# Substitutions in a minibinder against formylmethanofuran dehydrogenase

The target is formylmethanofuran dehydrogenase from Coriobacteriia, possibly a single domain of it.

Target sequence: MSERTFEEDLQRAIAFHGHMCAGQIIGTRMARIALEHFGIEDPYSYRDLVAFVECDRCLADAVISVANCHLGRRRLKWADYGIMAATFYDLGSDRAIRIAERPDVPHAPRDKQEMLAFFAELTDDELFYAHEVSLTDFDEFDLPGRPRRKQYCEVCGDLIHDNRAIERDGHTYCRRCAGEHVYYTLGAPVSL

Starting binder sequence: MSEEERRRARIRERIREYEQILAFLRARLRRLIAAGASDETVQRAREFIQLLERGLAKTKAQL

Predicted structure:
């Protein structure tokens, strides 16, 4: 019944991310705050934690790996807000905590030993602020697990998981065929 | 642009970064003292400031 140490969690984040950076320390501390808040002793034995990250920077990899909240298991959600913040939602208790970097904390020193000392010196309350939060757009179709609804686009035939199709005037479309914003435009087909 | 000019610009940027961190840590030290933090906590904070002051001095010497 050995508890996970900070160093063990940090090494998991570094291994997942591929190298050490300040974001691995920040994200590891955020995840550990949340795990303690919910009384989760082993995140790799717990299936009801969902994380939201507000940017796609290196802290996200620490959140994923330390909290066991992987994108492909539908336990990581990304909101492209550009903020060094993560929210941890415990499905078991229906409670969520948002943890964010305090804006007055400067960038850590570039020198590795000075960076490690900087974070070792500062407490969680000196680095972060936190709030209990209520999620605004989380429903049954956002839950981990098997897809709860599958739909087909009436124009292109694409299969759409988890109620993400756009229904308009009694018809079902993918985002592209509905004329909604997508991150690409089609060019020529490529033979495979 | 000269290689020497780019080198000095990088060094000045690092100096500014150290100065920002030291300003934050010195303000933090004042808050710790005002809040009645233990002598051990205050001494650790002073020692860390001294460490970064040495880093700053080394960086300035590269100009």
């Amino acid at each position: 019944m050995s508890e996970r140490t900070f160093e063990e969690d940090l090494q998991r984040a570094i291994a997942f991310h591929g190298h050490m950076c300040a974001g691995q320390i920040i994200g590891t501390r955020m995840a550990r705050i949340a795990l303690e808040h919910f009384g989760i002793e082993d995140p790799y034995s717990y299936r009801d934690l969902v994380a939201f990250v507000e940017c796609d920077r290196c802290l996200a990899d620490a959140v994923i790996s330390v909290a066991n909240c992987h994108l492909g298991r539908r336990r990581l959600k990304w909101a492209d807000y550009g903020i060094m913040a993560a929210t941890f939602y415990d499905l078991g208790s229906d409670r969520a905590i948002r943890i964010a970097e305090r804006p007055d904390v400067p960038h850590a020193p570039r020198d590795k030993q000075e960076m490690l000392a900087f974070f070792a010196e500062l407490t969680d309350d000196e680095l972060f602020y936190a709030h209990e939060v209520s999620l605004t757009d989380f429903d049954e179709f956002d839950l981990p697990g098997r897809p709860r609804r599958k739909q087909y686009c009436e124009v292109c035939g694409d299969l759409i998981h988890d109620n993400r199709a756009i229904e308009r005037d009694g018809h079902t479309y993918c985002r592209r065929c509905a004329g909604e914003h997508v991150y690409y435009t089609l060019g020529a087909p490529v033979s495979l | 642009m000269s290689e020497e000019e780019r080198r000095r610009a990088r060094i000045r940027e690092r100096i500014r970064e150290y100065e920002q961190i030291l300003a934050f840590l010195r303000a933090r030290l004042r808050r710790l003292i005002a809040a009645g933090a233990s002598d051990e906590t205050v001494q650790r904070a002073r020692e860390f400031i001294q460490l970064l002051e040495r880093g700053l001095a080394k960086t300035k010497a590269q100009l």

All structures and binding outcomes here are computed predictions rather than measurements.

## 1. I21F

What happens when I21F puts an aromatic ring on the binder's first helix?

Predicted binding is weaker. I21 rests against target P106, P109 and F118. The ring keeps both prolines and adds target H107 and A108, but loses F118, while binder L51 gains contact with target E114. Reaching more of the loop apparently does not make up for the fit of isoleucine. The starting design remains the incumbent, the best so far.

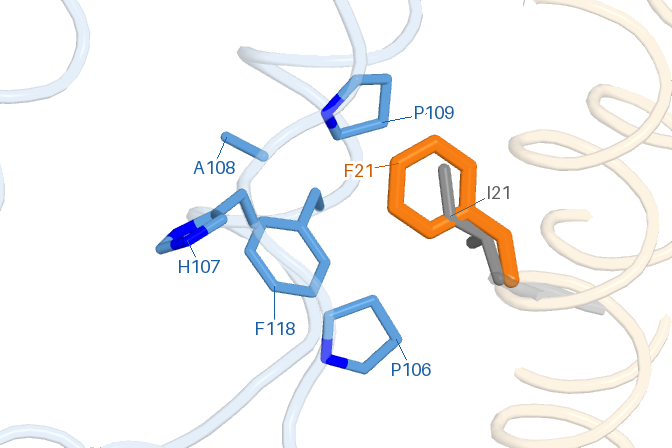
I21F beside target P106, H107, A108, P109 and F118, with the old side chain gray, the new one orange and target residues blue. Each close-up shows one of several predicted models, with close polar atoms joined by dashes; the discussion ignores those that don't recur across predictions.

## 2. F24Q

How does the binder fare with F24Q, which trades a ring on the first helix for an amide?

It comes out far behind in the prediction. F24 spans target D104, V105, P106 and L122, whereas glutamine reaches only P106. Packing also disappears between binder I21 and target P106, and between binder E17 and target R110. A flexible polar side chain probably covers this largely nonpolar patch poorly, loosening its neighbors too. F24 stays.

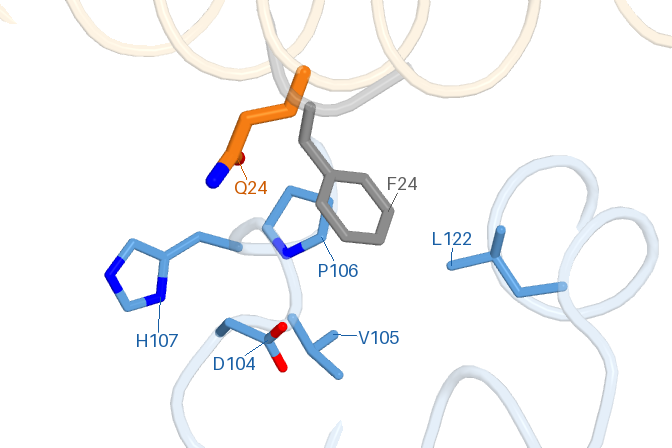
F24Q with target D104, V105, P106, H107 and L122.

## 3. L52F

What does L52F, a larger hydrophobic side chain on the second helix, do?

The modelled interface improves. Phenylalanine keeps leucine's contacts with target P109 and E114 and extends to F118. Elsewhere, binder F24 now meets target F118, and binder R44 lies against target E121. The ring plausibly fills the space between the target's loop and helix more completely. This candidate becomes the incumbent.

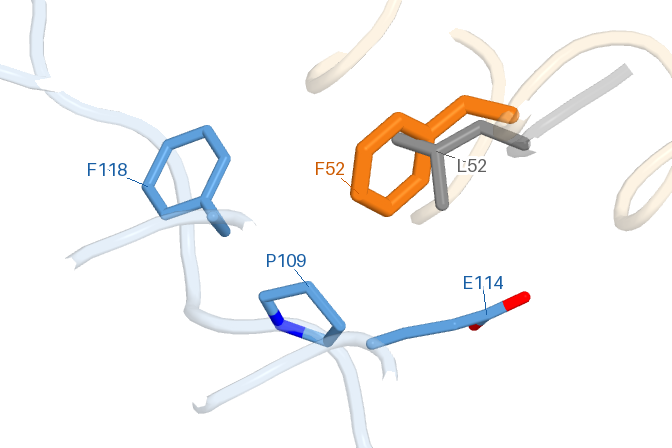
L52F with target P109, E114 and F118.

## 4. I21V+R31K+R44A

Where does I21V+R31K+R44A, which shortens side chains on both helices, leave the binder?

Predicted binding is much weaker. V21 touches the same target residues as I21, but K31 gives up a faint contact with target D104, and A44 loses both the packing and the salt bridge with target E121. That bridge is the most visible loss, though valine may also fit less snugly, and the effects cannot be separated. The incumbent stands.

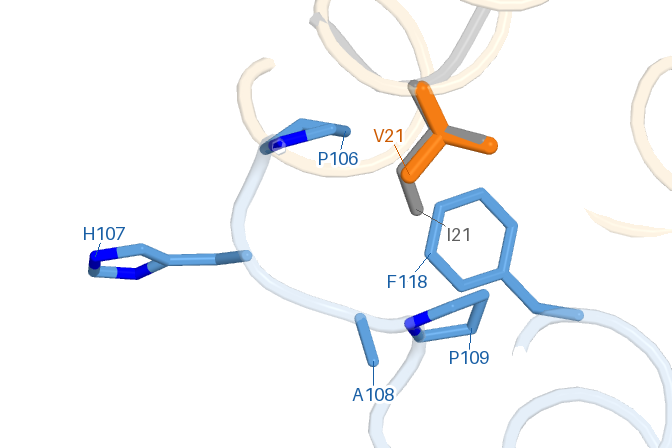
I21V with target P106, H107, A108, P109 and F118.

## 5. D39E

What follows from lengthening an acidic side chain on the second helix with D39E?

The prediction is essentially unchanged. Neither aspartate nor glutamate makes lasting contact with the target here, and the charge is the same, so the interface presumably has little to respond to. The substitution is not carried forward.

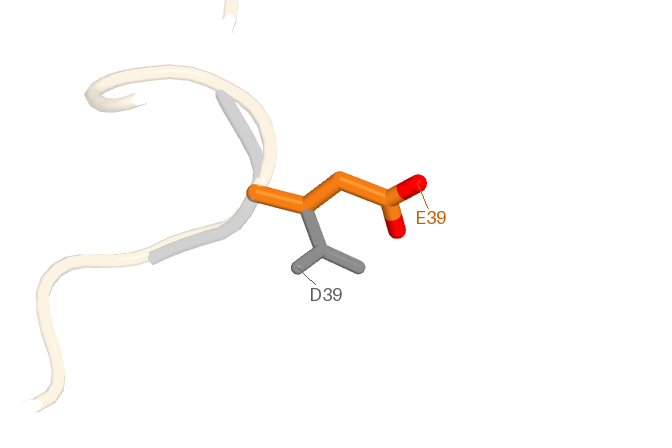
D39E, with no target residue near enough to be drawn.

## 6. R31E

How does the charge reversal R31E on the first helix affect the complex?

The modelled interface deteriorates sharply. R31 only grazes target D104, yet with glutamate the binder can no longer be placed reliably. So faint a contact does not explain the size of the effect. One possibility is repulsion, since this face of the target carries the acids D104, E121 and E126. The incumbent keeps R31.

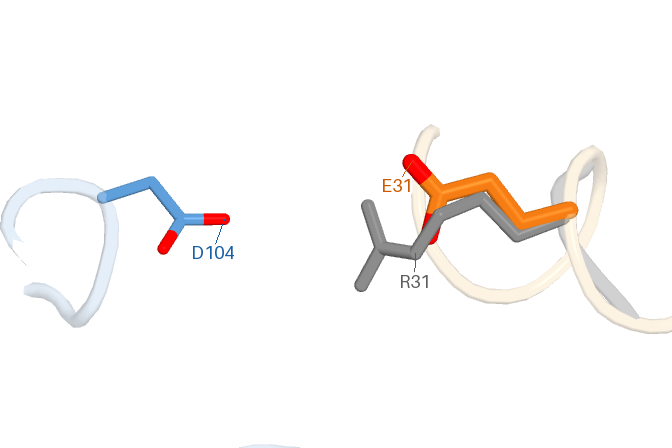
R31E laid onto the incumbent's pose, beside target D104.

## 7. F24H+R44L+F52A

What is the result of F24H+R44L+F52A, which alters two rings and a charge across both helices?

This candidate falls far behind in the prediction and has no dependable binding arrangement. In the incumbent, F24 and F52 both touch target F118, and R44 pairs with target E121. Histidine is more polar than phenylalanine, leucine cannot form a salt bridge, and alanine has little reach. Any of these could contribute, and none is kept.

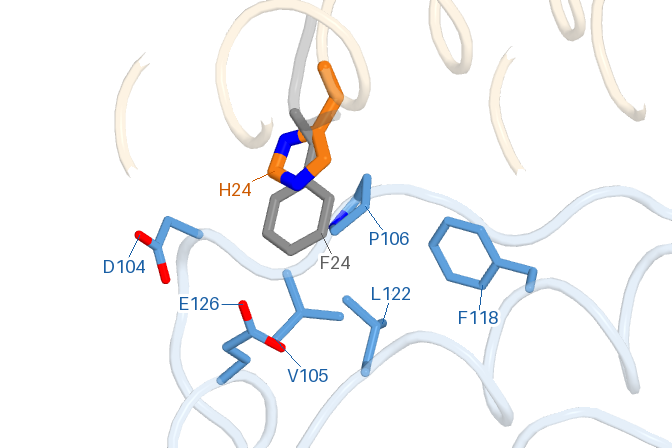
F24H with target D104, V105, P106, F118, L122 and E126.

## 8. E17Q+Y18R+R28Y

How does E17Q+Y18R+R28Y, a redistribution of charge along the first helix, compare with the incumbent?

Predicted binding is far weaker, and the binder's position becomes uncertain. In the incumbent, E17 forms a salt bridge with target R110, Y18 hydrogen-bonds to target E114, and R28 pairs with target E121 and E126. Neutral residues at 17 and 28 cannot supply those bridges, a likely cost, although the part played by R18 is unknown. The incumbent is retained.

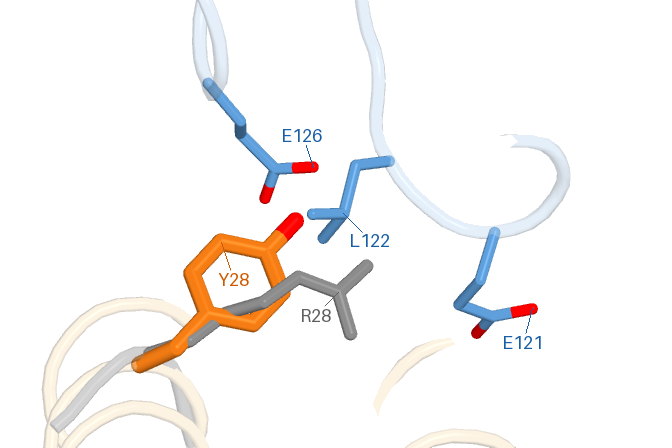
R28Y laid onto the incumbent's pose, with target E121, L122 and E126.

## 9. Y18S+I21R+F24I

What happens when Y18S+I21R+F24I changes successive turns of the first helix?

The modelled interface deteriorates greatly, leaving no trustworthy view of the new contacts. Serine may be too short to reach target E114 as Y18 does. Arginine brings a charge to where I21 meets the target's nonpolar P106, P109 and F118, and isoleucine lacks the broad face of binder F24. All are plausible causes, and the candidate is set aside.

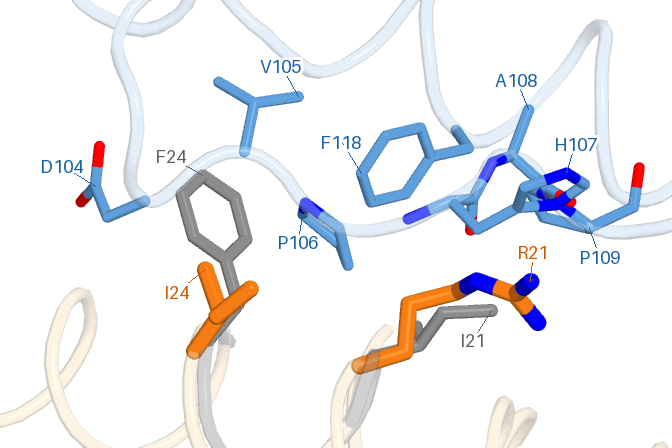
I21R+F24I laid onto the incumbent's pose, with target D104 through P109 and F118.

## 10. I21F+F24Q+F52R

How do I21F and F24Q behave alongside a second-helix substitution, as I21F+F24Q+F52R?

Together they come out far behind in the prediction, with no reliable placement on the target. The first two each weakened predicted binding in the starting design. F52R additionally swaps the ring that meets target P109, E114 and F118 for a charged chain. Arginine could in principle pair with E114, but there is no sign of a rescue. The incumbent holds.

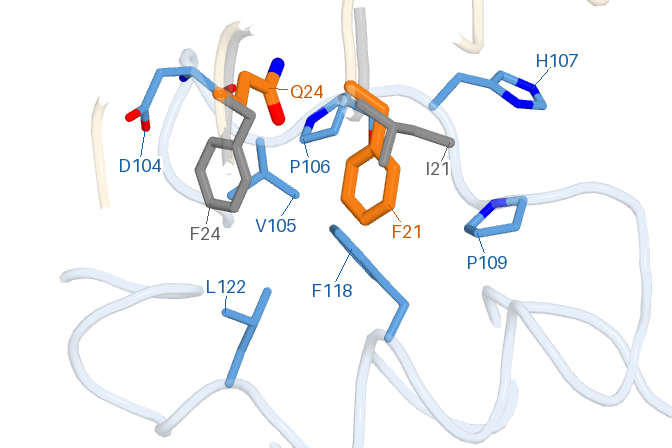
I21F+F24Q laid onto the incumbent's pose, with target residues including P106, P109, F118 and L122.

## 11. R28N+R31H+R44N

What comes of replacing three arginines across the two helices with R28N+R31H+R44N?

Much weaker binding is predicted, and the geometry of the complex is unsettled. Binder R28 and R44 both form salt bridges to target E121, R28 also reaches target E126, and R31 lies near target D104. Shorter, largely neutral replacements probably forfeit the attraction to these acids, in keeping with the result for R31E. All three arginines stay.

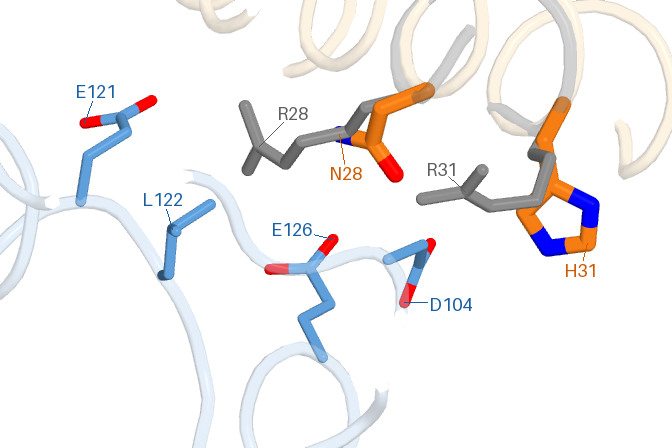
R28N+R31H laid onto the incumbent's pose, with target D104, E121, L122 and E126.

## 12. I21A+E40A+L51M

How does the binder respond to I21A+E40A+L51M, with one substitution on the first helix and two on the second?

The modelled interface deteriorates markedly. A21 retains target P109 but loses P106 and F118. Binder position 40 has no stable target contact before or after, and M51, like L51, just brushes target A117. New contacts from binder Y18 to target P109 and binder L25 to target F118 do not compensate. I21A is the likeliest cause, though it is not tested alone. The incumbent is unchanged.

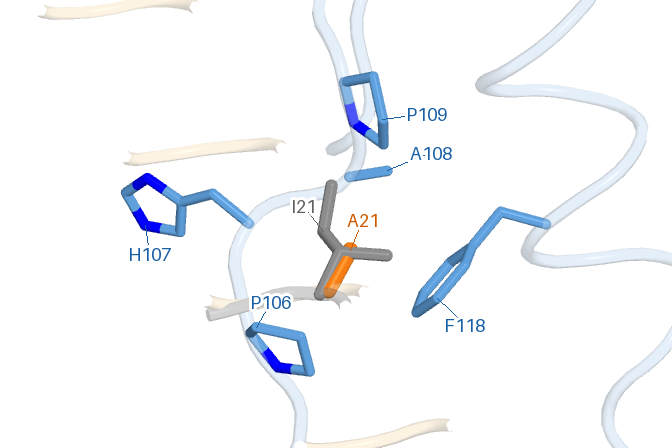
I21A with target P106, H107, A108, P109 and F118.

## 13. E17Y+F24I+F48Y

What is the effect of E17Y+F24I+F48Y, which rearranges the aromatic residues on both helices?

Predicted binding is far weaker, and no convincing docking emerges. E17Y removes the charge that pairs with target R110, and F24I removes the ring spanning the target's loop and F118. F48Y adds a hydroxyl to a ring that lies against target A117, F118 and E121. Lost pairing and poorer fit may both matter, and the candidate is dropped.

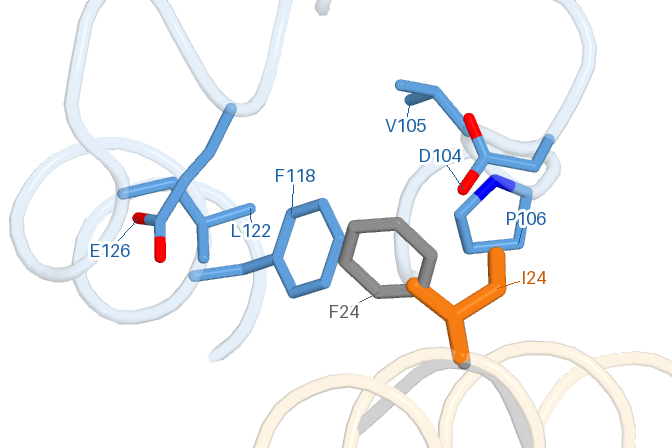
F24I laid onto the incumbent's pose, with target D104, V105, P106, F118, L122 and E126.

## 14. R14P+F48G+F52Y

What happens when R14P+F48G+F52Y puts proline in the first helix, and glycine and tyrosine in the second?

The candidate comes out about level in the prediction. P14 touches target R110, as R14 does. G48 loses target A117, F118 and E121, and binder R44 also lets go of E121. However, Y52 keeps the contacts of F52 and adds hydrogen bonds to the backbone of target E114 and F118, while binder L25 gains target F118 and binder L51 gains target E114.

Gains may offset losses, even though proline and glycine generally destabilize helices. The incumbent stays in place.

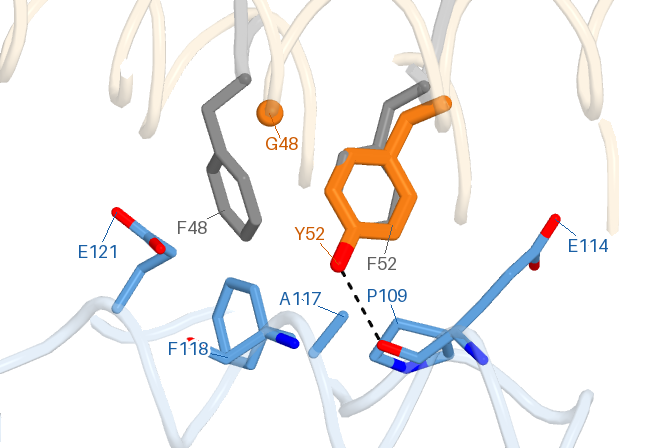
F48G+F52Y with target P109, E114, A117, F118 and E121.

## 15. F24Y+F48L+K58R

How does F24Y+F48L+K58R fare, with a hydroxyl added on the first helix and two exchanges on the second?

Predicted binding is stronger. Y24 keeps target D104, P106, F118 and L122, though not V105, and L48 meets target A117, F118 and E121 just as F48 does. R58 forms a salt bridge with target E114, whereas K58 has no lasting contact. Binder L25 gains target F118 and binder L51 gains target E114, while binder R28 loses its salt bridge to target E121.

The new bridge may help, as may a smaller residue at 48, since the same L25 and L51 contacts appear in the G48 candidate. No substitution can be credited alone, and all three are carried forward.

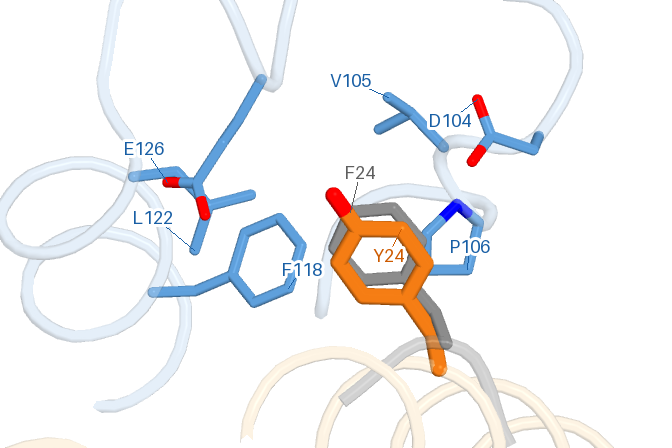
F24Y with target D104, V105, P106, F118, L122 and E126.

## What the target asks of a binder

The best design overall carries F24Y+F48L+L52F+K58R. It comes out ahead of the start in the prediction, with a confidently modelled interface.

Final binder sequence: MSEEERRRARIRERIREYEQILAYLRARLRRLIAAGASDETVQRARELIQLFERGLARTKAQL

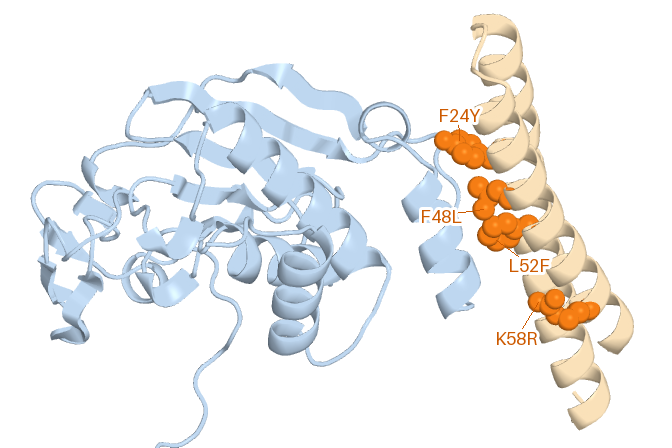
The whole final complex, with the target pale blue, the binder pale orange and side chains that differ from the start as orange spheres.

The predictions favor a hydrophobic center against target P106, P109, F118 and L122. On the binder, that means isoleucine at 21, phenylalanine or tyrosine at 24, and an aromatic ring at 52, where L52F is the only gain traced to a single substitution. L25 and L51 add supporting contacts. Position 48 need not be aromatic, and holds leucine in the best design.

Around this center, the favored design complements the target's charges. Binder E13 and E17 pair with target R110, binder Y18 and R58 engage target E114, and binder R28 and R44 form salt bridges with target E126 and E121, respectively. Arginine is also favored at 31, despite making little direct contact.

The predictions argue most directly against phenylalanine at 21, glutamine at 24 and glutamate at 31. On the less certain evidence of combined substitutions, they also disfavor shrinking or charging positions 21 and 52, placing histidine or isoleucine at 24, and removing the charges at 17, 28 and 44.